# Shaping a nanobody against an Hpt domain protein

The target is an Hpt domain protein: MTSTTTTNSSIIDYDELIDRMMGSAAMASRMLKRFVETARVDCDDLESTVRLGDKSTLSSLAHRHKGTARTMAMPRVAEVAAELERRAHSDSTSELLGLVDELRQLHGEVSRIEEIGLSNLPCNQGREE

The starting nanobody, numbered sequentially along its chain, is: EVQLVESGGGLVQPGGSLRLSCAASGSILRDSNNAWYRQAPGKGRELVAGIAIDGATRYADSVKGRFTISRDNAKNTLYLQMNSLRPEDTAVYYCAFLKVDIEGIILSYYWGQGTLVTVSS

Here is the predicted structure of the unmutated complex.
Amino acid sequence: MTSTTTTNSSIIDYDELIDRMMGSAAMASRMLKRFVETARVDCDDLESTVRLGDKSTLSSLAHRHKGTARTMAMPRVAEVAAELERRAHSDSTSELLGLVDELRQLHGEVSRIEEIGLSNLPCNQGREE
Amino acid sequence: EVQLVESGGGLVQPGGSLRLSCAASGSILRDSNNAWYRQAPGKGRELVAGIAIDGATRYADSVKGRFTISRDNAKNTLYLQMNSLRPEDTAVYYCAFLKVDIEGIILSYYWGQGTLVTVSS
Repeated sequence: MTSTTTTNSSIIDYDELIDRMMGSAAMASRMLKRFVETARVDCDDLESTVRLGDKSTLSSLAHRHKGTARTMAMPRVAEVAAELERRAHSDSTSELLGLVDELRQLHGEVSRIEEIGLSNLPCNQGREE
Repeated sequence: EVQLVESGGGLVQPGGSLRLSCAASGSILRDSNNAWYRQAPGKGRELVAGIAIDGATRYADSVKGRFTISRDNAKNTLYLQMNSLRPEDTAVYYCAFLKVDIEGIILSYYWGQGTLVTVSS
């Protein structure tokens, strides 16, 4: 019931991402574009692995996705990937697919940010290049 | 093996100038973003100035107009010209470069050993 009233935070920590790129907004944008380009395939791979019951591979894929999300300063994506990694061996297929669906929703938000451009977001207006 | 060697630090009075240099081994620096960071005692490390592969520069607000980053790609050397120095600029200064594997979304950071800049009367 609280999904929309508690978040004024970006799914991407813009300042952190730019800082990781040594202040290069251009590089941050290129990295974001690459992340978005691979997101659907990554989620498809996670889903297929869940359905196959291959829990060791699932844990490994989730671990890698968590790392990429942390590199891109996307803590909400990283947290869901971390949950998927932690629960890979204990949860039912249905529960694990629910986590993959959460990842897909978050990647939809990231894709919209990429389409807009990091420098054009309201909270980022006026930043110098 | 990548080696970054800083020089040019020292003691200077407020209002003075220093130029820091960072010599990099080989040609590895050409494929990276380069930066100067600093860390004052008891504080976190902060970006001072950066220069991207394409030459675009960026500065912390606290140093804009006083510091200038530049790079000589033929000599694999990064520079920081520091003018109008203030006591709050006192810190250990590190050169760094970032290699980015865009395809794998992998960041590799390389750091120098640091050079101390002290701004004091």

All structures and binding effects described here are computed estimates, and none has been tested in an experiment.

## 1. What does L98F do in the binder's CDR3 loop?

L98F is predicted to weaken binding greatly. The binder's Leu98 rests against target Met21 and Met22, and with phenylalanine in its place the complex cannot be modeled reliably. A rigid ring may be too bulky for the space beside these methionines. The starting design remains the running best.

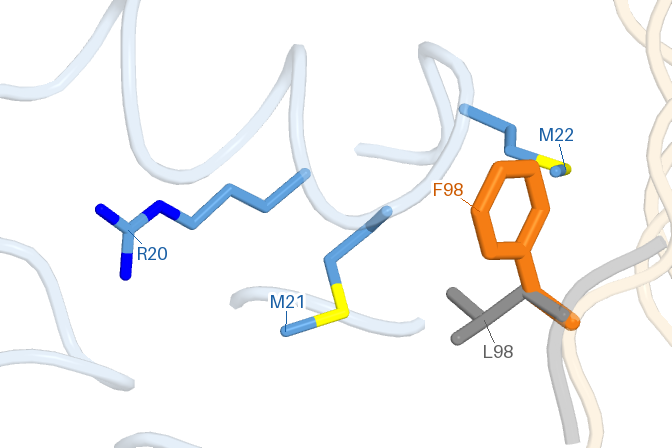
L98F is laid onto the earlier design's pose, with the old side chain in gray, the new one in orange and target Arg20, Met21 and Met22 in blue. Dashes in these pictures mark polar contacts in a single prediction; the text counts only contacts that most of the models share.

## 2. How does L98D fare at the same position?

The L98D variant is predicted to bind much more weakly, so leucine stays. Again no dependable bound arrangement emerges. Aspartate would put a negative charge against the nonpolar side chains of target Met21 and Met22, which probably offer little compensation for the water it must shed.

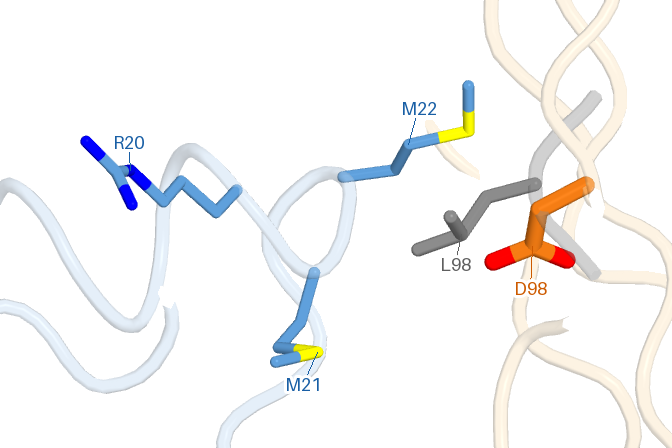
L98D is laid onto the earlier pose beside target Arg20, Met21 and Met22.

## 3. What happens with I102D, farther along CDR3?

The predicted effect of I102D is strongly negative, and it is discarded. The binder's Ile102 lies against target Met27, Met31 and Arg34, whereas the variant cannot be placed with confidence. Although aspartate could in principle pair with the arginine, the result suggests that nonpolar contact matters more here.

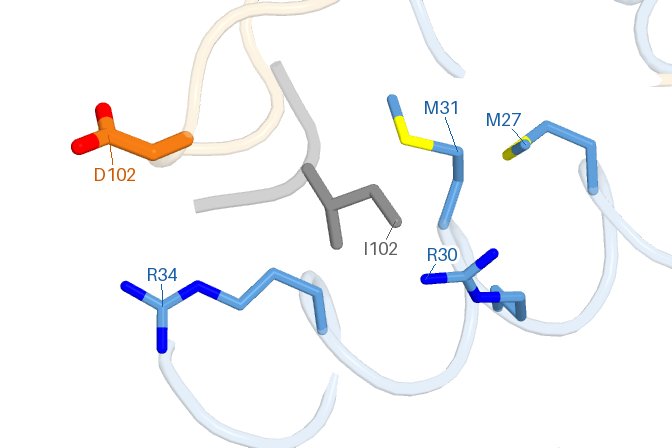
I102D is laid onto the earlier pose beside target Met27, Arg30, Met31 and Arg34.

## 4. What does trimming a carbon with I105V do?

I105V is predicted to weaken binding and is not kept. In CDR3, Ile105 nestles among target Met31, Arg34, Phe35, Thr68, Thr71 and Met72, all on helices. Valine loses Arg34 and Phe35 while retaining the rest, so it seems too short to span this largely hydrophobic patch.

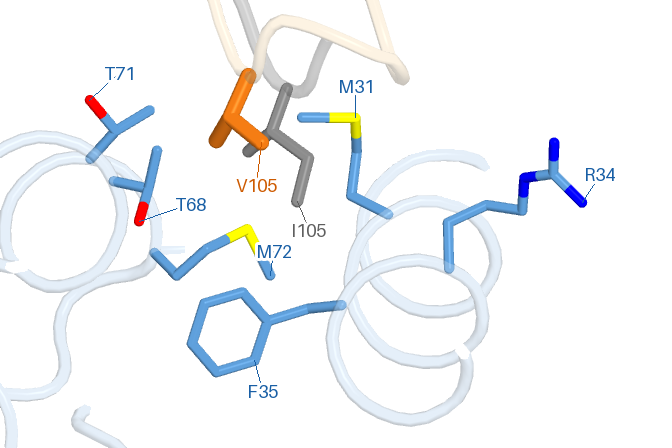
I105V is shown with target Met31, Arg34, Phe35, Thr68, Thr71 and Met72.

## 5. How does the larger ring of F97W affect binding?

With F97W, the nanobody is predicted to bind far more weakly, leaving the running best unchanged. Phe97 in CDR3 only grazes target Met22, yet the tryptophan variant yields no reliable complex. So slight a contact does not explain the loss, though the larger ring might disturb the binder's own loop.

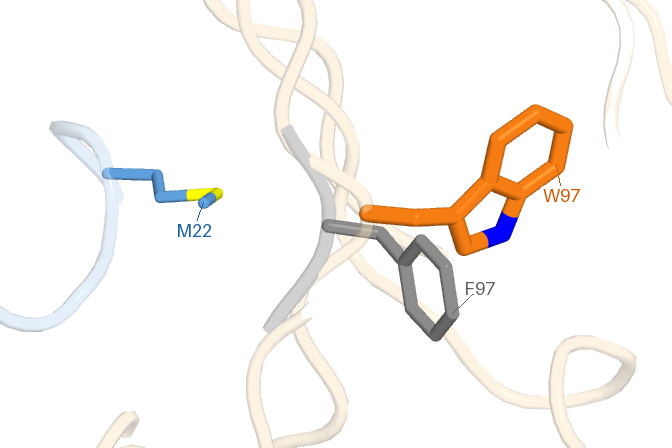
F97W is laid onto the earlier pose near target Met22.

## 6. What does an aromatic side chain bring in I102Y?

I102Y has a negative predicted effect and is dropped. Tyrosine keeps isoleucine's contact with target Met31, reaches Arg30 and hydrogen-bonds to Arg34 through its own backbone, but leaves Met27. Elsewhere, binder Asn33 picks up Met27, while binder Glu103 loses its backbone hydrogen bond to Arg34. The ring may shift the loop into a poorer fit.

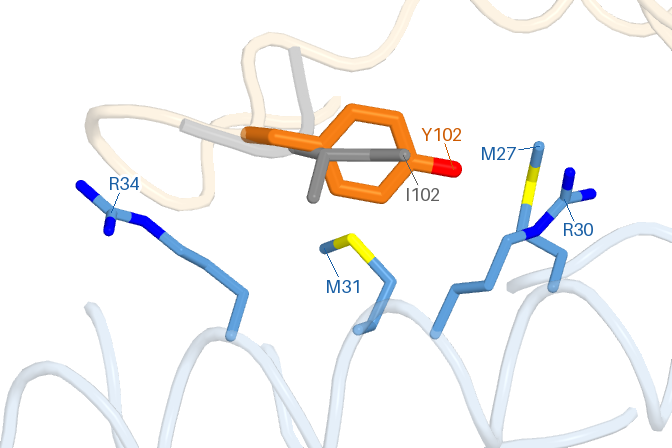
I102Y is shown with target Met27, Arg30, Met31 and Arg34.

## 7. What do D54E + G104D do together?

D54E + G104D is predicted to strengthen binding, and this variant becomes the running best. In CDR2, Asp54 has no lasting target contact, and Glu54 merely brushes target Ala26. Position 104 in CDR3 makes no consistent contact as either glycine or aspartate. The contacts do not explain the gain, and neither substitution can be credited alone.

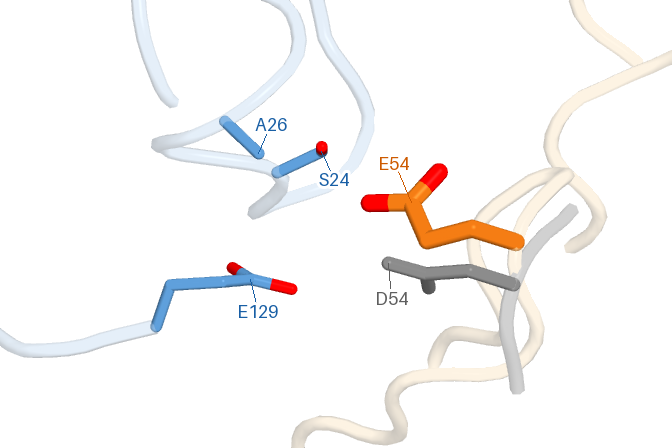
D54E is shown with target Ser24, Ala26 and Glu129.

## 8. How does threonine compare with leucine in L98T?

L98T is predicted to weaken binding sharply, so the running best keeps leucine. Where Leu98 sits against target Met21 and Met22, threonine only skims Arg20 and Met22. Shorter and more polar, it probably leaves much of the methionine surface uncovered.

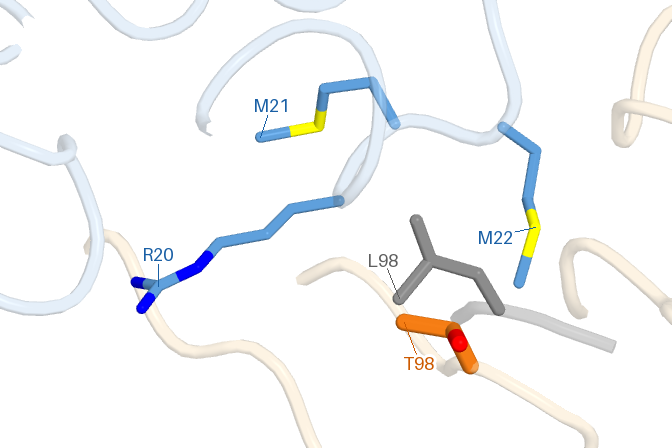
L98T is shown with target Arg20, Met21 and Met22.

## 9. What comes of exchanging rings with Y109W?

The predicted effect of Y109W is negative, and tyrosine stays. Tyr109 in CDR3 leans on target Arg20 and Met22 and hydrogen-bonds to the Arg20 backbone. Tryptophan preserves the packing but loses that bond, and binder Asn33 loses its own to the backbone of target Met21. Tyrosine's hydroxyl appears to supply something that extra ring surface cannot replace.

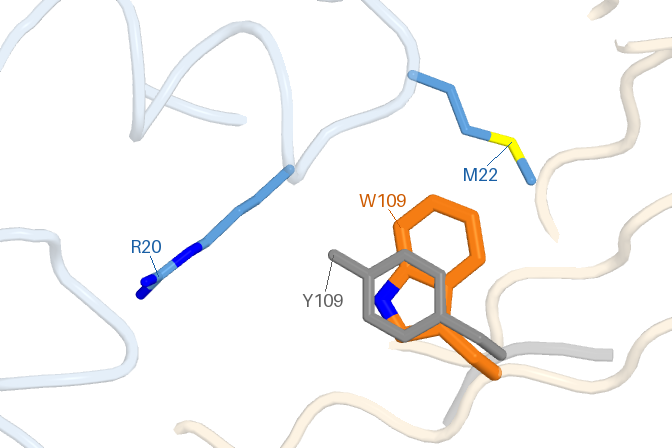
Y109W is shown with target Arg20 and Met22.

## 10. How does the helical patch respond to I105F?

The I105F variant is predicted to bind more tightly and takes over as the running best. Phenylalanine retains target Met31, Arg34, Phe35, Thr68 and Met72, giving up Thr71. Aromatic rings pair well with methionines and other rings, so it may fill this patch more snugly.

Other binder residues adjust too. Arg58 gains a hydrogen bond to the backbone of target Met22 and a contact with Ser24, and Ala96 meets Met22. Meanwhile, the hydrogen bonds from Asn33 to target Met21 and from the Glu103 backbone to target Arg34 disappear.

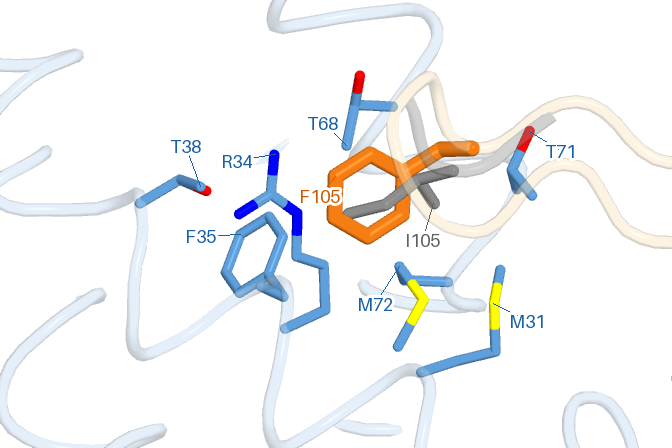
I105F is shown with target Met31, Arg34, Phe35, Thr38, Thr68, Thr71 and Met72.

## 11. What follows when F105E puts a charge there?

F105E is predicted to weaken binding severely, and phenylalanine is retained. Glutamate still touches target Arg34 and hydrogen-bonds to Thr38 and the Phe35 backbone, but the packing against Met31, Phe35, Thr68 and Met72 is gone. The previous step's changes elsewhere also reverse. The new hydrogen bonds apparently cannot repay the loss of hydrophobic contact.

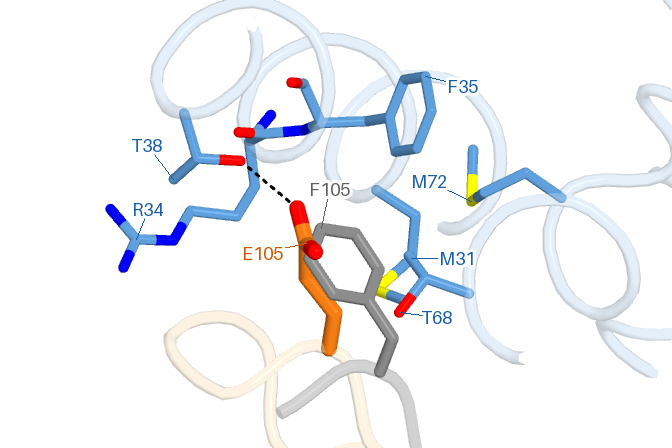
F105E is shown with target Met31, Arg34, Phe35, Thr38, Thr68 and Met72.

## 12. What does N33L change in CDR1?

N33L has a positive predicted effect and joins the running best. By this step, binder Asn33 has lost its hydrogen bond to target Met21 and makes only glancing contact with Met22 and Met27. Leucine settles against Met27, plausibly turning an underused polar position into a useful hydrophobic one.

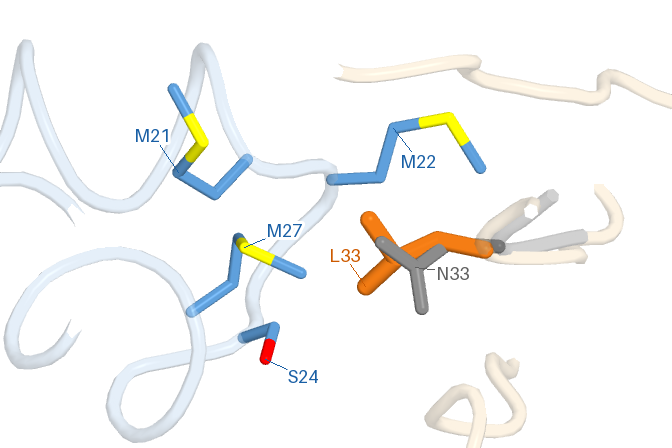
N33L is shown with target Met21, Met22, Ser24 and Met27.

## 13. How does the shorter side chain of I102V fare?

I102V leaves predicted binding about the same, so isoleucine stays. Both side chains contact target Arg30, Met31 and Arg34. Set beside the aspartate and tyrosine results, this suggests that binder position 102 suits a compact, branched hydrophobic residue, with isoleucine's extra carbon adding little.

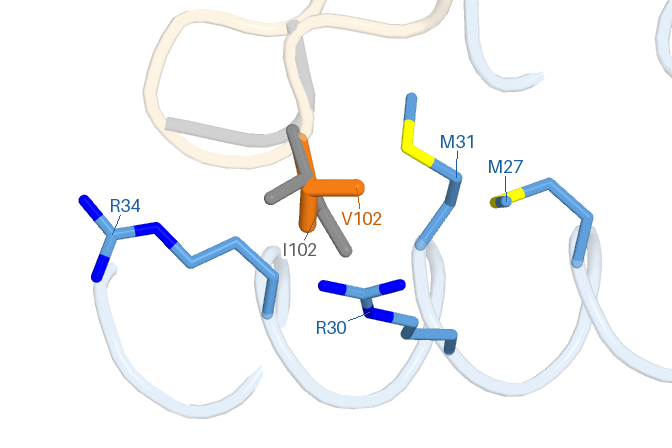
I102V is shown with target Met27, Arg30, Met31 and Arg34.

## 14. What is the effect of L98S?

The L98S variant is predicted to bind more weakly and is set aside. Serine keeps target Met22 but loses Met21. Binder Leu33 now reaches both, and binder Ile102 gains target Met27. That compensation might explain why the loss is milder than with threonine, although the two substitutions are made in different backgrounds.

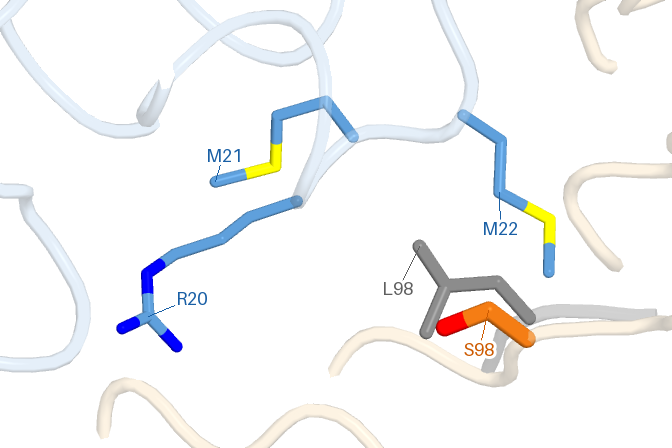
L98S is shown with target Arg20, Met21 and Met22.

## 15. What does removing a hydroxyl with T57V do?

The predicted effect of T57V is roughly neutral, and it is not carried forward. At this CDR2 position, threonine and the similarly shaped valine both just brush target Glu129. Binder Tyr109 gains contact with target Met22, without an evident benefit. Position 57 seems too peripheral for so small a change to matter.

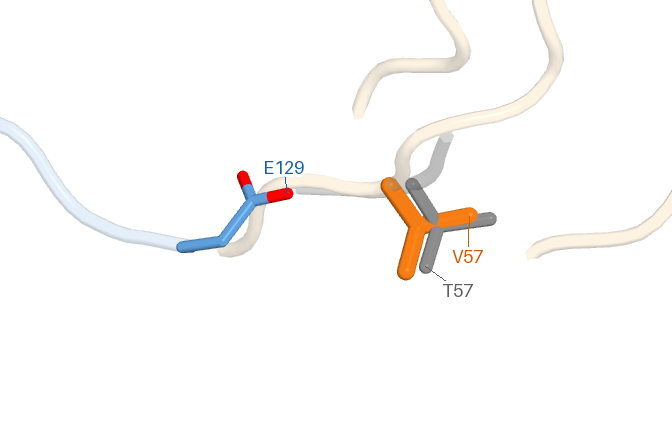
T57V is shown with target Glu129.

## 16. How does the pair Y59R + A96L perform?

Y59R + A96L is predicted to weaken binding, so neither is adopted. In CDR2, Tyr59 lightly touches target Glu129, while Arg59 finds no stable partner despite its complementary charge. In CDR3, Leu96 turns alanine's now marginal contact with target Met22 into a firm one. These contacts do not clearly explain the loss, and either substitution or both could be responsible.

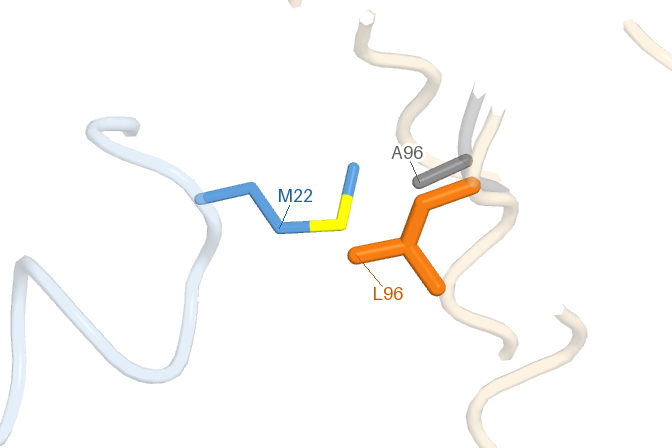
A96L is shown with target Met22.

## What this target wants from a binder

The best design overall carries N33L + D54E + G104D + I105F. It is predicted to bind far more tightly than the starting nanobody, and its interface is modeled with confidence.

Its sequence is: EVQLVESGGGLVQPGGSLRLSCAASGSILRDSLNAWYRQAPGKGRELVAGIAIEGATRYADSVKGRFTISRDNAKNTLYLQMNSLRPEDTAVYYCAFLKVDIEDFILSYYWGQGTLVTVSS

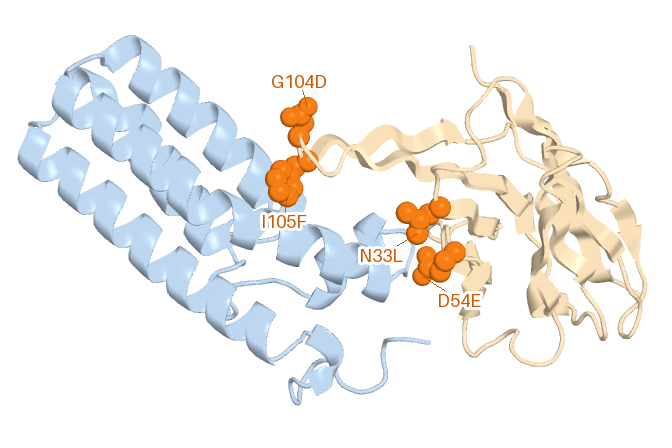
The final complex shows the target in pale blue and the binder in pale orange, with side chains that differ from the start as orange spheres.

The predictions favor a binder that covers the target's methionine-rich surface with well-fitted hydrophobic side chains. Around target Met21 and Met22, binder Leu98 outperforms every replacement tried. Binder Ala35 and framework Tyr37 also meet Met22, while binder Leu107 bridges Met21 and Thr71.

Along the target's helices, the models prefer leucine at binder position 33 against Met27, with Val100 covering target Met27 and Met31. Position 102 takes isoleucine or valine. Position 105 does best with phenylalanine, which spans the patch around target Met31, Phe35 and Met72.

Polar contacts complete the modeled interface. Binder Arg58 hydrogen-bonds to the backbone of target Met22 and Gly23, binder Tyr109 does so to the backbone of Arg20, and binder Glu103 forms a salt bridge with Arg34. The binder's Glu54 and Asp104 are favored as a pair, for reasons that remain unclear.

The predictions argue against acidic residues at binder positions 98, 102 and 105, small polar ones at 98 and a shorter side chain at 105. They also disfavor aromatic rings at 98 and 102 and tryptophan at 97 and 109, so hydrophobic bulk has to be matched to each position.